The target is the epsilon subunit of an F-type H+-transporting ATPase from Eubacteriales, or possibly one domain of it: MKTFPLIISSPDGDLFRGDAGMLILRGTEGDLAIMAGHVPFVTAVVRSNCVVITDTDERKEGVIESGLLTVDADKTTVLTSALTWNK

The starting binder is a nanobody of 117 residues: QVQLQESGGGLVQPGGSLRLSCAASGSISSSDLMGWYRQAPGKQREPVAISISASLPYYAEPVKGRFTISRDNAQNKVYLQMNSLKPEDTAVYYCWLLQTPVSRQSWGQGTQVTVSS

The two are predicted to dock like this:
């Protein structure tokens, strides 16, 4: 699986930092899936389920309350007010 | 529905500074996103600076190091300090709010910023 760098940060620190195969969350215009090679864009993130498929094919799932998703050529960044991983 | 009112736009010379203000008509939660988009003639509206929280700002690449967003949750206001302005910054600047968890967007009427000799 091709991967991309992913950083998810909150005011209290990083909630994920590593290579990912997929990021799933909901933007203001609907559900999104980010994979390697996605074109650059920025969108606000609404309260939704957030799924990260890691570079080792692990599935991490949680609830994101709000945030901003930025995709650029080098990495994908999510800045969030809160994300709680399910366990 | 929250209403947003911008102020502080105007005409400035290149290298100048402006401070934009935006007041919200209702209570704004610390989990709500507030910030600024801009739209130049013939271009799509684009994000400029967004406060996810007081310690977690986003800046578009063209404005990093020149613009600073700040937020006063107690007064339901957001500010944009714009320094070292360039002609490319000429646009209508819109205040933007995303309320959570309801996911309701609100936009201000816009304030014109013109950077010209």

Residues are numbered sequentially along each chain, not by an antibody convention. All structures here are models, and all effects on binding are calculated from them rather than measured.

The site is a stretch of target strands, bearing the nonpolar Val42, Ala44, Leu68 and Leu79, bordered by more polar loops. Of the nanobody's three binding loops, CDR1 meets target Ser66 and Gly67, CDR2 covers Leu68, Leu79 and the loop at Pro11, and CDR3 lies against Thr28, Ala44 and Val46. Each mutant is made from the best binder design so far, initially the starting sequence, and compared with it.

The first mutant changes proline 101 to aspartate and glutamine 105 to threonine, both in CDR3. The proline grazes target Arg47, and the glutamine rests on Thr28. The mutant is predicted to bind much worse, and no reliable model of its complex emerges. An aspartate near an arginine might seem promising, but any attraction is apparently insufficient, and either edit could be at fault.

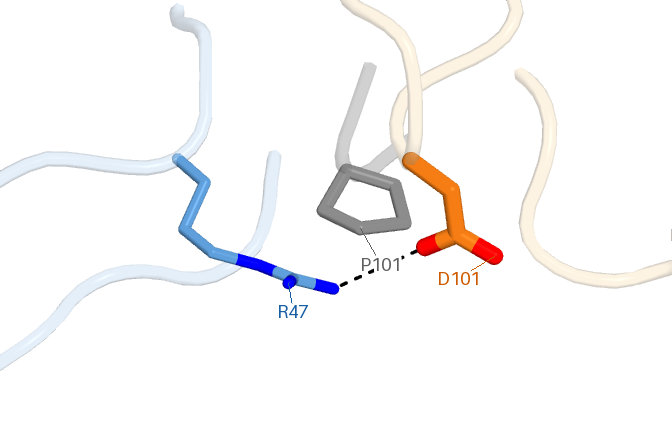
Proline 101 to aspartate is shown beside Arg47, with the old side chain gray, the new one orange and target residues blue. Each close-up shows one of several predicted models, with close polar atoms joined by dashes; the discussion ignores those that don't recur across predictions.

In CDR2, the edit tyrosine 58 to serine replaces a ring that lies against target Val42 and Leu68. The calculation strongly disfavors it and cannot place the binder with confidence. Serine is probably too small and polar to cover these nonpolar side chains.

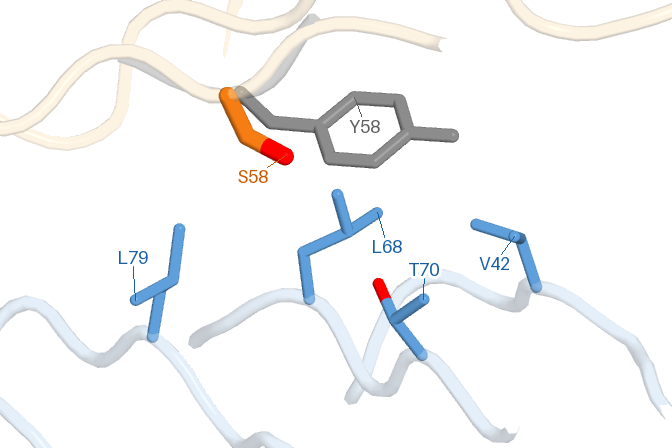
Tyrosine 58 to serine is overlaid on the earlier pose near target Val42 and Leu68.

The next mutant combines leucine 33 to glycine in CDR1 with serine 55 to asparagine in CDR2. The leucine sits against target Gly67, while the serine only brushes Pro11. Predicted binding is far weaker, with no dependable bound arrangement. Glycine removes a packing side chain and loosens the backbone, a plausible cause, although the asparagine may also contribute.

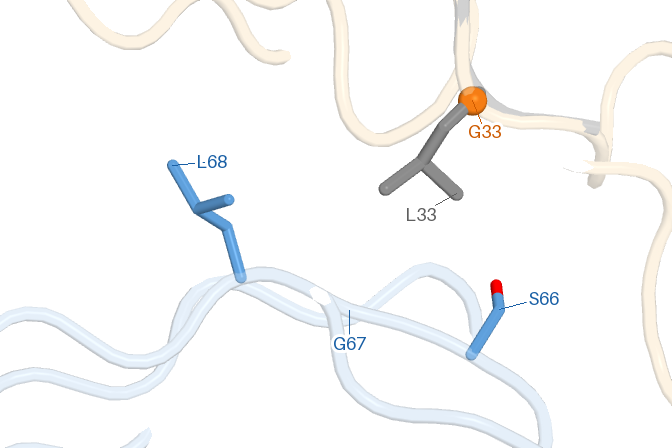
Leucine 33 to glycine is overlaid on the earlier pose near target Ser66, Gly67 and Leu68.

Serine 55 to arginine, made alone, puts a long, positive side chain at that light contact with target Pro11. The modelled interface deteriorates sharply, leaving the binder's position uncertain. Arginine may be too bulky here, but so slight an original contact does not explain the result.

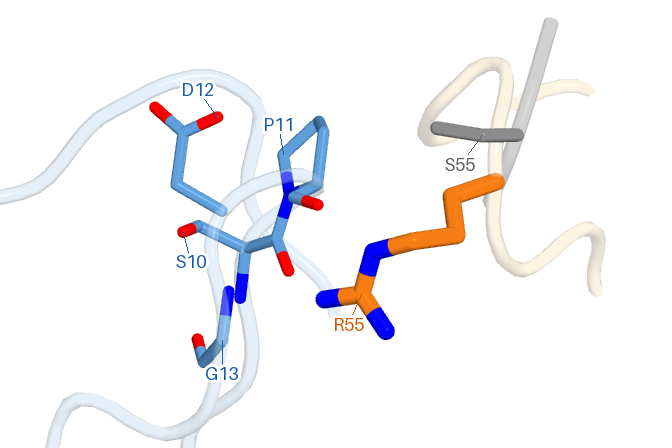
Serine 55 to arginine is overlaid on the earlier pose beside the target loop from Ser10 to Gly13.

Also in CDR2, serine 53 to asparagine is paired with leucine 56 to aspartate. The serine scarcely reaches target Pro11, whereas the leucine nestles among Ser10, Pro11 and Leu79. This pair is predicted to bind much more weakly and yields no trustworthy complex. Burying a carboxylate against proline and leucine is usually costly, which makes the aspartate the likelier culprit, though it is not tested separately.

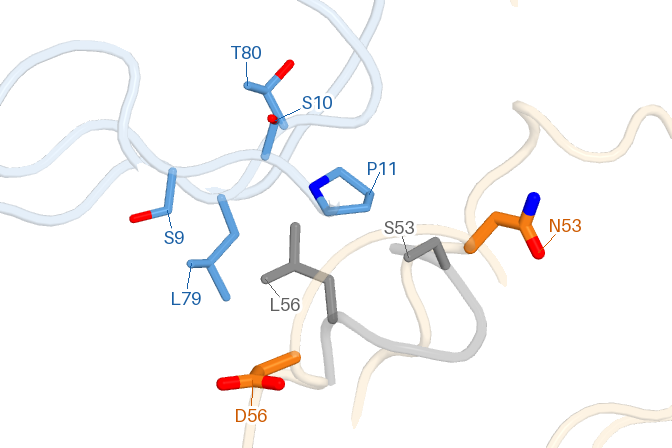
Leucine 56 to aspartate and serine 53 to asparagine are overlaid on the earlier pose near target Ser10, Pro11 and Leu79.

Tyrosine 58 to isoleucine exchanges the ring on target Val42 and Leu68 for a branched hydrocarbon. The mutant is heavily disfavored by the calculation, and its placement is unresolved. Taken with the serine result, this suggests that nonpolar character is not enough, and that the reach or flat shape of tyrosine matters.

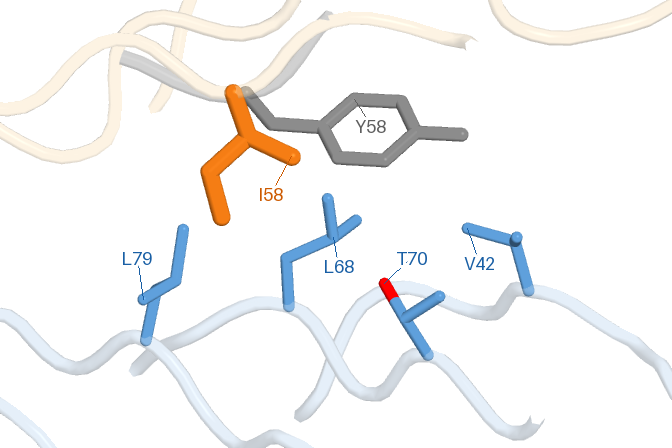
Tyrosine 58 to isoleucine is overlaid on the earlier pose near target Val42, Leu68, Thr70 and Leu79.

Proline 101 to serine and serine 103 to glutamate are made together in CDR3. The proline is in marginal contact with target Arg47, and Ser103 lies against target Val46. The mutant is predicted to bind far more tightly and becomes the best design so far, so both edits are carried forward.

Binder Glu103 keeps the Val46 contact, lies along target Arg26 and forms a salt bridge with it, while Ser101 still only grazes Arg47. The binder's unedited Thr100 gains packing against target Val46 and a backbone-to-backbone hydrogen bond with Arg47. Elsewhere, binder Leu33 shifts from Gly67 to Ser66, and framework Pro47 leaves target Val42. The new charge pair is an attractive explanation, but removing the proline may also let the loop settle, and the credit cannot be divided.

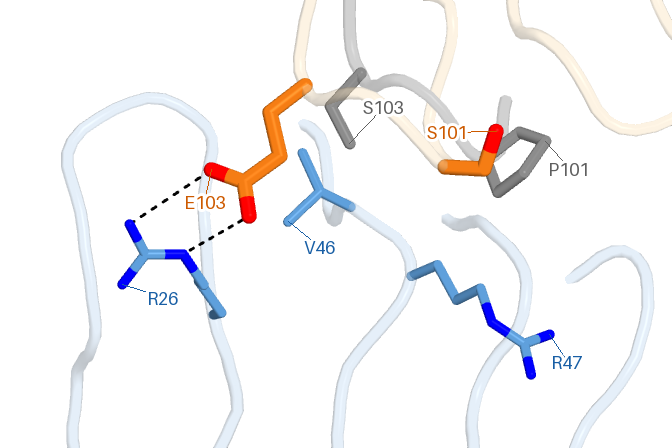
Serine 103 to glutamate and proline 101 to serine are shown with target Arg26, Val46 and Arg47.

On this new background, isoleucine 50 to glycine removes a CDR2 side chain that presses on target Leu68. Predicted binding is much worse, and the model settles on no convincing complex. The edit probably leaves a gap over Leu68 and may make the binder's backbone less rigid.

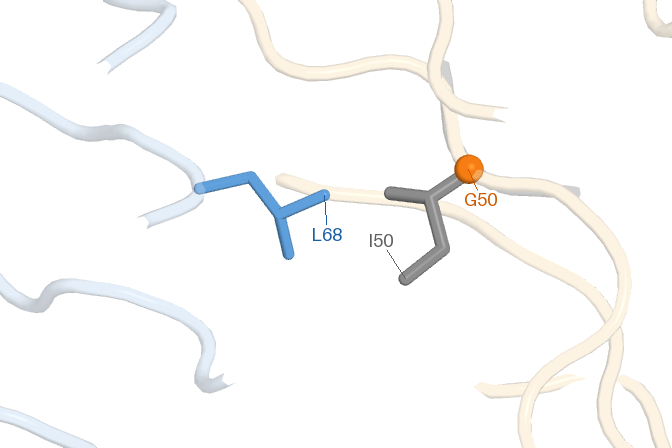
Isoleucine 50 to glycine is overlaid on the earlier pose beside target Leu68.

Another CDR3 mutant changes threonine 100 to valine and returns serine 101 to proline. The threonine contacts target Val46 and Ser66, pairs its backbone with that of Arg47, and hydrogen bonds to the backbone of Glu65; the serine lightly touches Arg47. The mutant is predicted to bind worse. Val100 retains only the Ser66 contact, and although Pro101 now leans on Arg47, binder Glu103 loses its packing against Arg26. Valine has nearly the shape of threonine but no hydroxyl, so lost hydrogen bonding is a likely cause, possibly compounded by the stiffer proline.

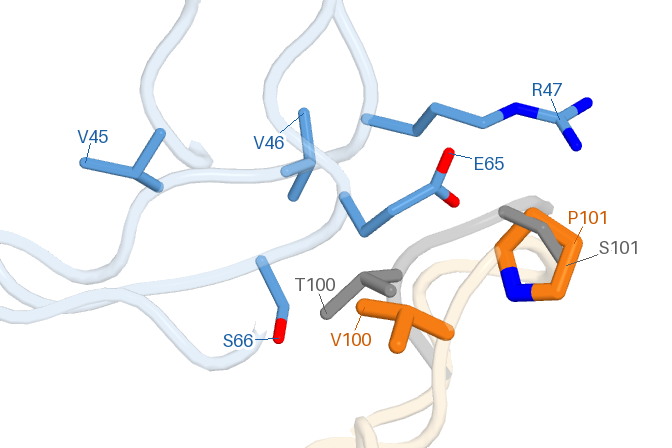
Threonine 100 to valine and serine 101 to proline are shown with target Val46, Arg47, Glu65 and Ser66.

Leucine 33 to glutamine is next combined with threonine 100 to serine. The leucine rests on target Ser66, and the threonine spans Val46, Arg47, Glu65 and Ser66. The modelled interface deteriorates greatly. Gln33 hydrogen bonds to Ser66 and the Gly67 backbone, but Ser100 makes only glancing contacts, and binder Ser31 loses its backbone bond to Ser66. The new hydrogen bonds apparently do not repay the losses. Position 100 may need both the methyl and the hydroxyl of threonine, though neither substitution there is made alone.

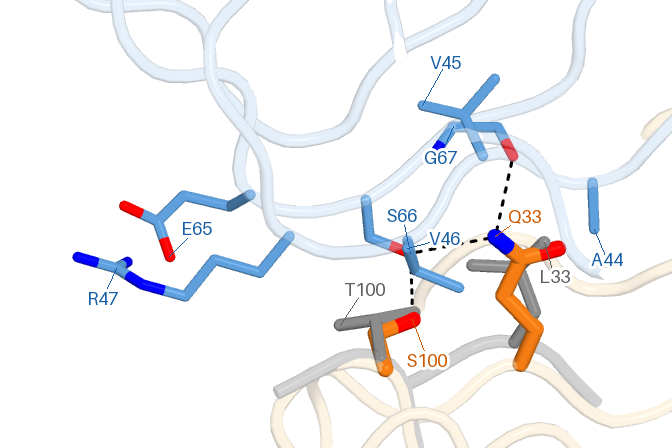
Threonine 100 to serine and leucine 33 to glutamine are shown with target Ala44 to Arg47 and Glu65 to Gly67.

Leucine 98 to methionine alters a CDR3 residue lying against target Thr28 and Val46. The calculation disfavors it by a wide margin. Methionine keeps Thr28 but contacts Ala44 in place of Val46, and binder Thr100 loses its hydrogen bonds to the Arg47 and Glu65 backbones. The longer, unbranched side chain seems to shift the loop, showing how a conservative edit can act through its neighbors.

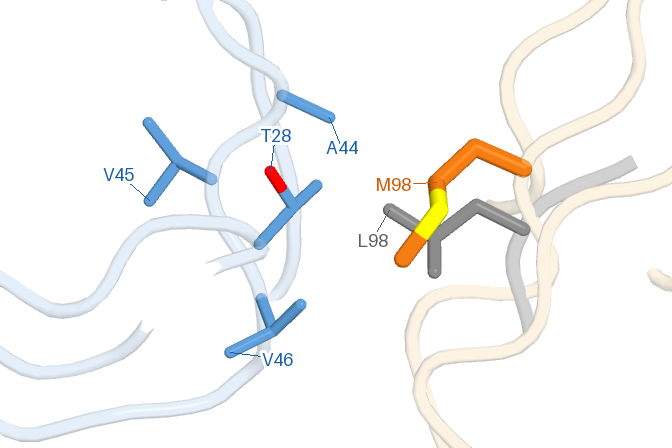
Leucine 98 to methionine is shown with target Thr28, Ala44, Val45 and Val46.

Tyrosine 58 to isoleucine is now made in the design carrying Ser101 and Glu103, where the ring rests on target Leu68. Once again the mutant is predicted to bind far worse and cannot be reliably positioned. The gains in CDR3 do not appear to make the ring dispensable.

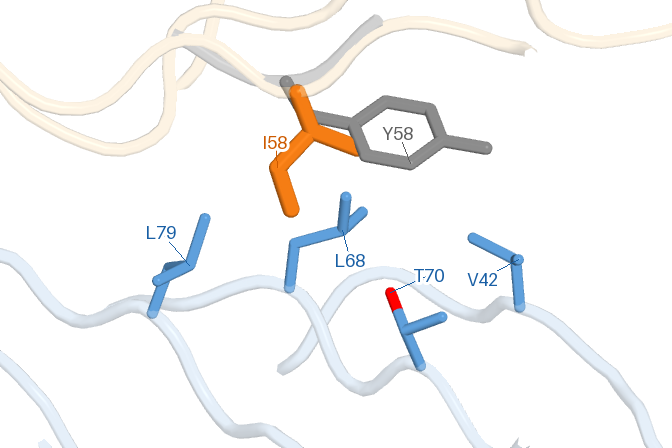
Tyrosine 58 to isoleucine is overlaid on the earlier pose among target Val42, Leu68, Thr70 and Leu79.

The following mutant returns glutamate 103 to serine and changes glutamine 105 to arginine. The glutamate contacts target Val46 and pairs with Arg26, while the glutamine here just reaches Thr28. Much weaker binding is predicted, with no well-defined complex. Losing the salt bridge while adding positive charge near Arg26 is plausibly unfavorable. Because the starting design has a defined interface with Ser103, the arginine may well share the blame.

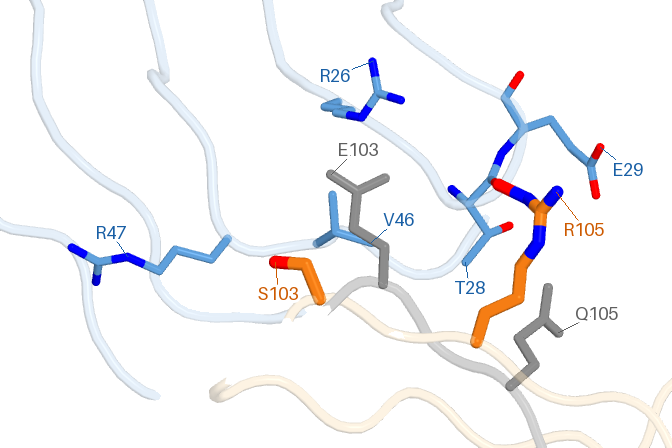
Glutamate 103 to serine and glutamine 105 to arginine are overlaid on the earlier pose near target Arg26, Thr28 and Val46.

Serine 55 to glycine and serine 101 to glutamine change residues that skim target Pro11 and Arg47, respectively. The pair is strongly disfavored by the calculation, and the binding geometry is left in doubt. These faint contacts offer no explanation, although an effect on loop shape is possible.

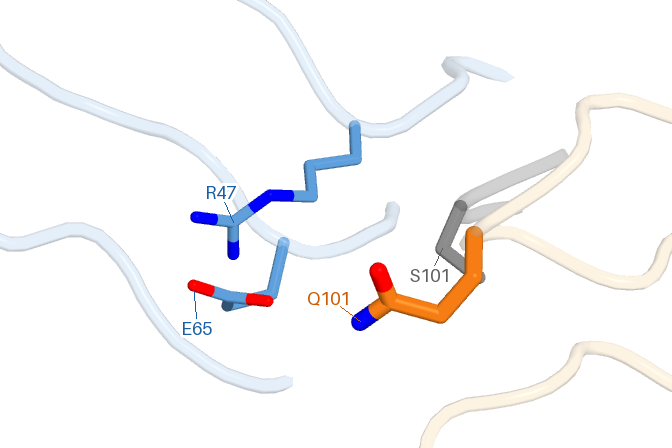
Serine 101 to glutamine is overlaid on the earlier pose near target Arg47 and Glu65.

Isoleucine 52 to serine changes a CDR2 residue seated against target Leu68, Leu79 and Thr80. This mutant is predicted to bind much worse, and no credible pose is found. A small hydroxyl side chain probably cannot replace isoleucine as a cover for the target's leucines.

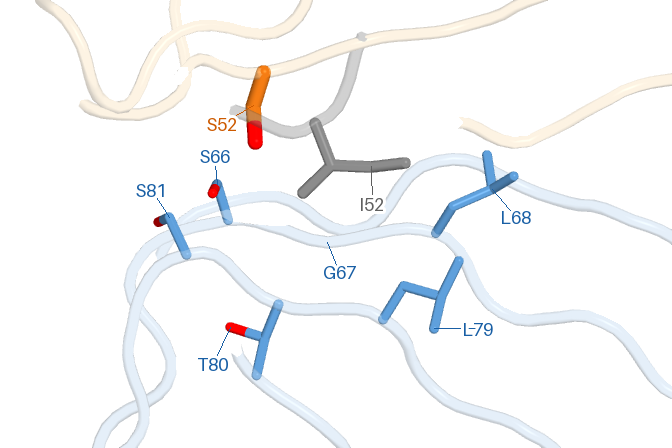
Isoleucine 52 to serine is overlaid on the earlier pose near target Leu68, Leu79 and Thr80.

In CDR1, serine 31 to histidine changes a residue that makes a backbone hydrogen bond to target Ser66. The modelled interface improves, and the edit is carried forward in the best design so far. His31 preserves that bond, lies against target Glu65 and hydrogen bonds to Ser81. Its larger, polar ring probably helps by reaching loop residues beyond the range of serine without displacing existing contacts.

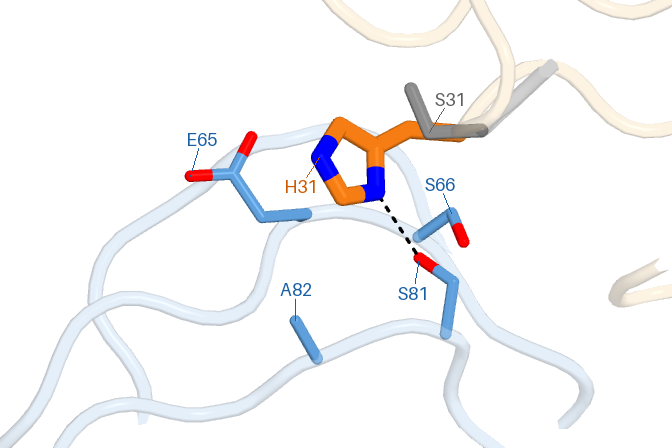
Serine 31 to histidine is shown with target Glu65, Ser66, Ser81 and Ala82.

Glutamine 105 to leucine replaces a CDR3 amide that, in this design, rests against target Thr28. Predicted binding weakens greatly, and the complex cannot be modelled with confidence. This position may suit a flexible, neutral polar side chain, but the Thr28 contact alone does not account for so large an effect.

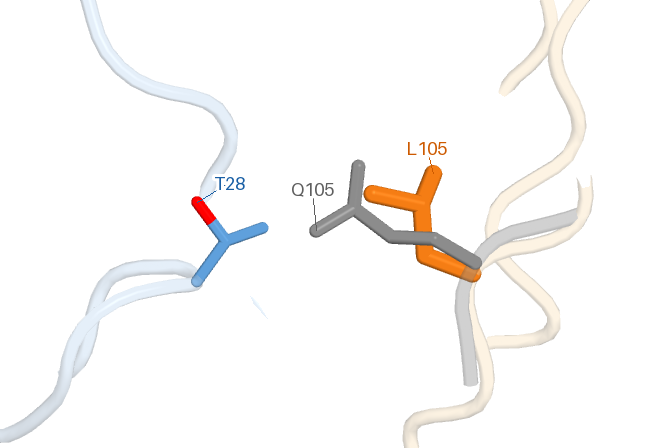
Glutamine 105 to leucine is overlaid on the earlier pose beside target Thr28.

Leucine 56 to proline alters the CDR2 residue that fits among target Ser10, Pro11 and Leu79. The mutant is predicted to bind far more weakly. Proline keeps only a trace of contact with Leu79, while binder Ala54 now meets Pro11. The short ring probably cannot fill the space that leucine occupies, and it may also distort the loop.

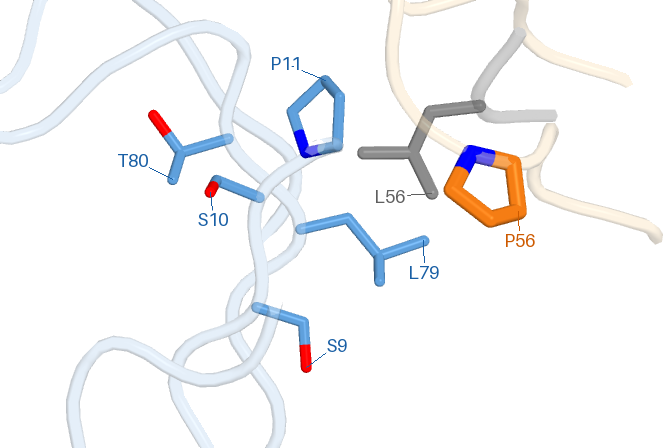
Leucine 56 to proline is shown with target Ser10, Pro11 and Leu79.

A CDR1 mutant returns histidine 31 to serine and changes leucine 33 to phenylalanine. The histidine engages target Glu65, Ser66 and Ser81, and the leucine lies on Ser66. The calculation strongly disfavors the pair and gives no reliable pose. This sequence differs only by Phe33 from the previous best design, which has a defined interface, so the phenylalanine is implicated. Its ring is probably too large for the space beside Ser66 and Gly67.

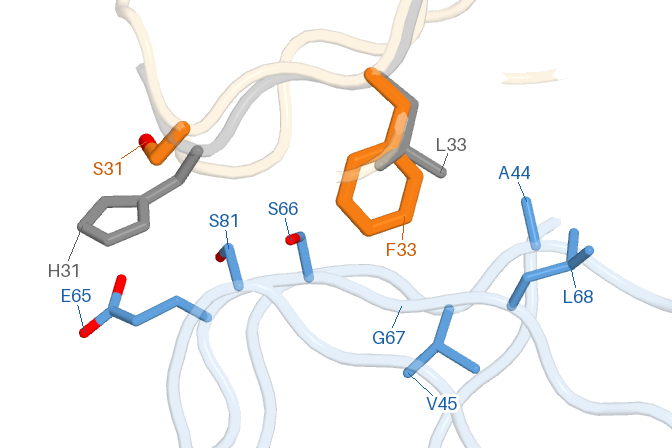
Leucine 33 to phenylalanine and histidine 31 to serine are overlaid on the earlier pose near target Glu65, Ser66, Gly67 and Ser81.

The best design overall carries serine 31 to histidine, proline 101 to serine and serine 103 to glutamate. It is predicted to bind far better than the start, and its interface is modelled with confidence.

Its sequence is: QVQLQESGGGLVQPGGSLRLSCAASGSISSHDLMGWYRQAPGKQREPVAISISASLPYYAEPVKGRFTISRDNAQNKVYLQMNSLKPEDTAVYYCWLLQTSVERQSWGQGTQVTVSS

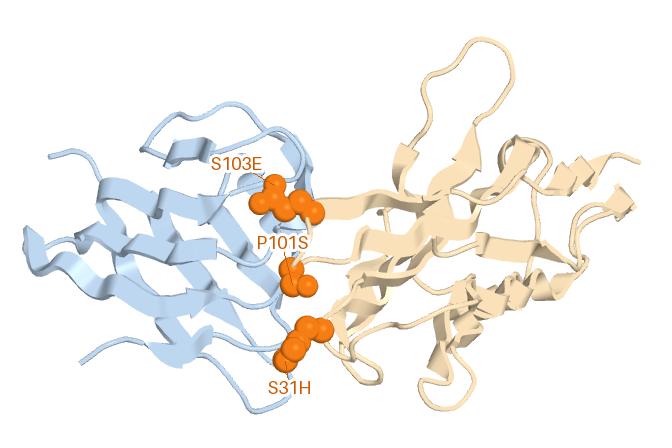
The final complex is shown with the target pale blue, the binder pale orange and the side chains that differ from the start as orange spheres.

Against this target, the predictions favor a binder that covers the strands with substantial, largely nonpolar side chains. Binder Ile50, Ile52, Leu56 and the ring of Tyr58 cover target Leu68 and Leu79, while Trp96 meets Ala44. Leucine suits position 98, against target Thr28 and Val46, and position 33, against Ser66. Around this core, the favored contacts are polar: histidine at 31 reaching Glu65 and Ser81, threonine at 100 bonding to the target backbone, glutamine at 105 beside Thr28, and glutamate at 103 pairing with Arg26, accompanied by serine at 101.

The predictions argue against shrinking the core side chains or introducing charge among them, and against proline at 56, arginine at 55, phenylalanine at 33 and leucine at 105. Even a similar side chain, such as methionine at 98, is disfavored where the hydrogen bonds between CDR3 and the target backbone are lost with it.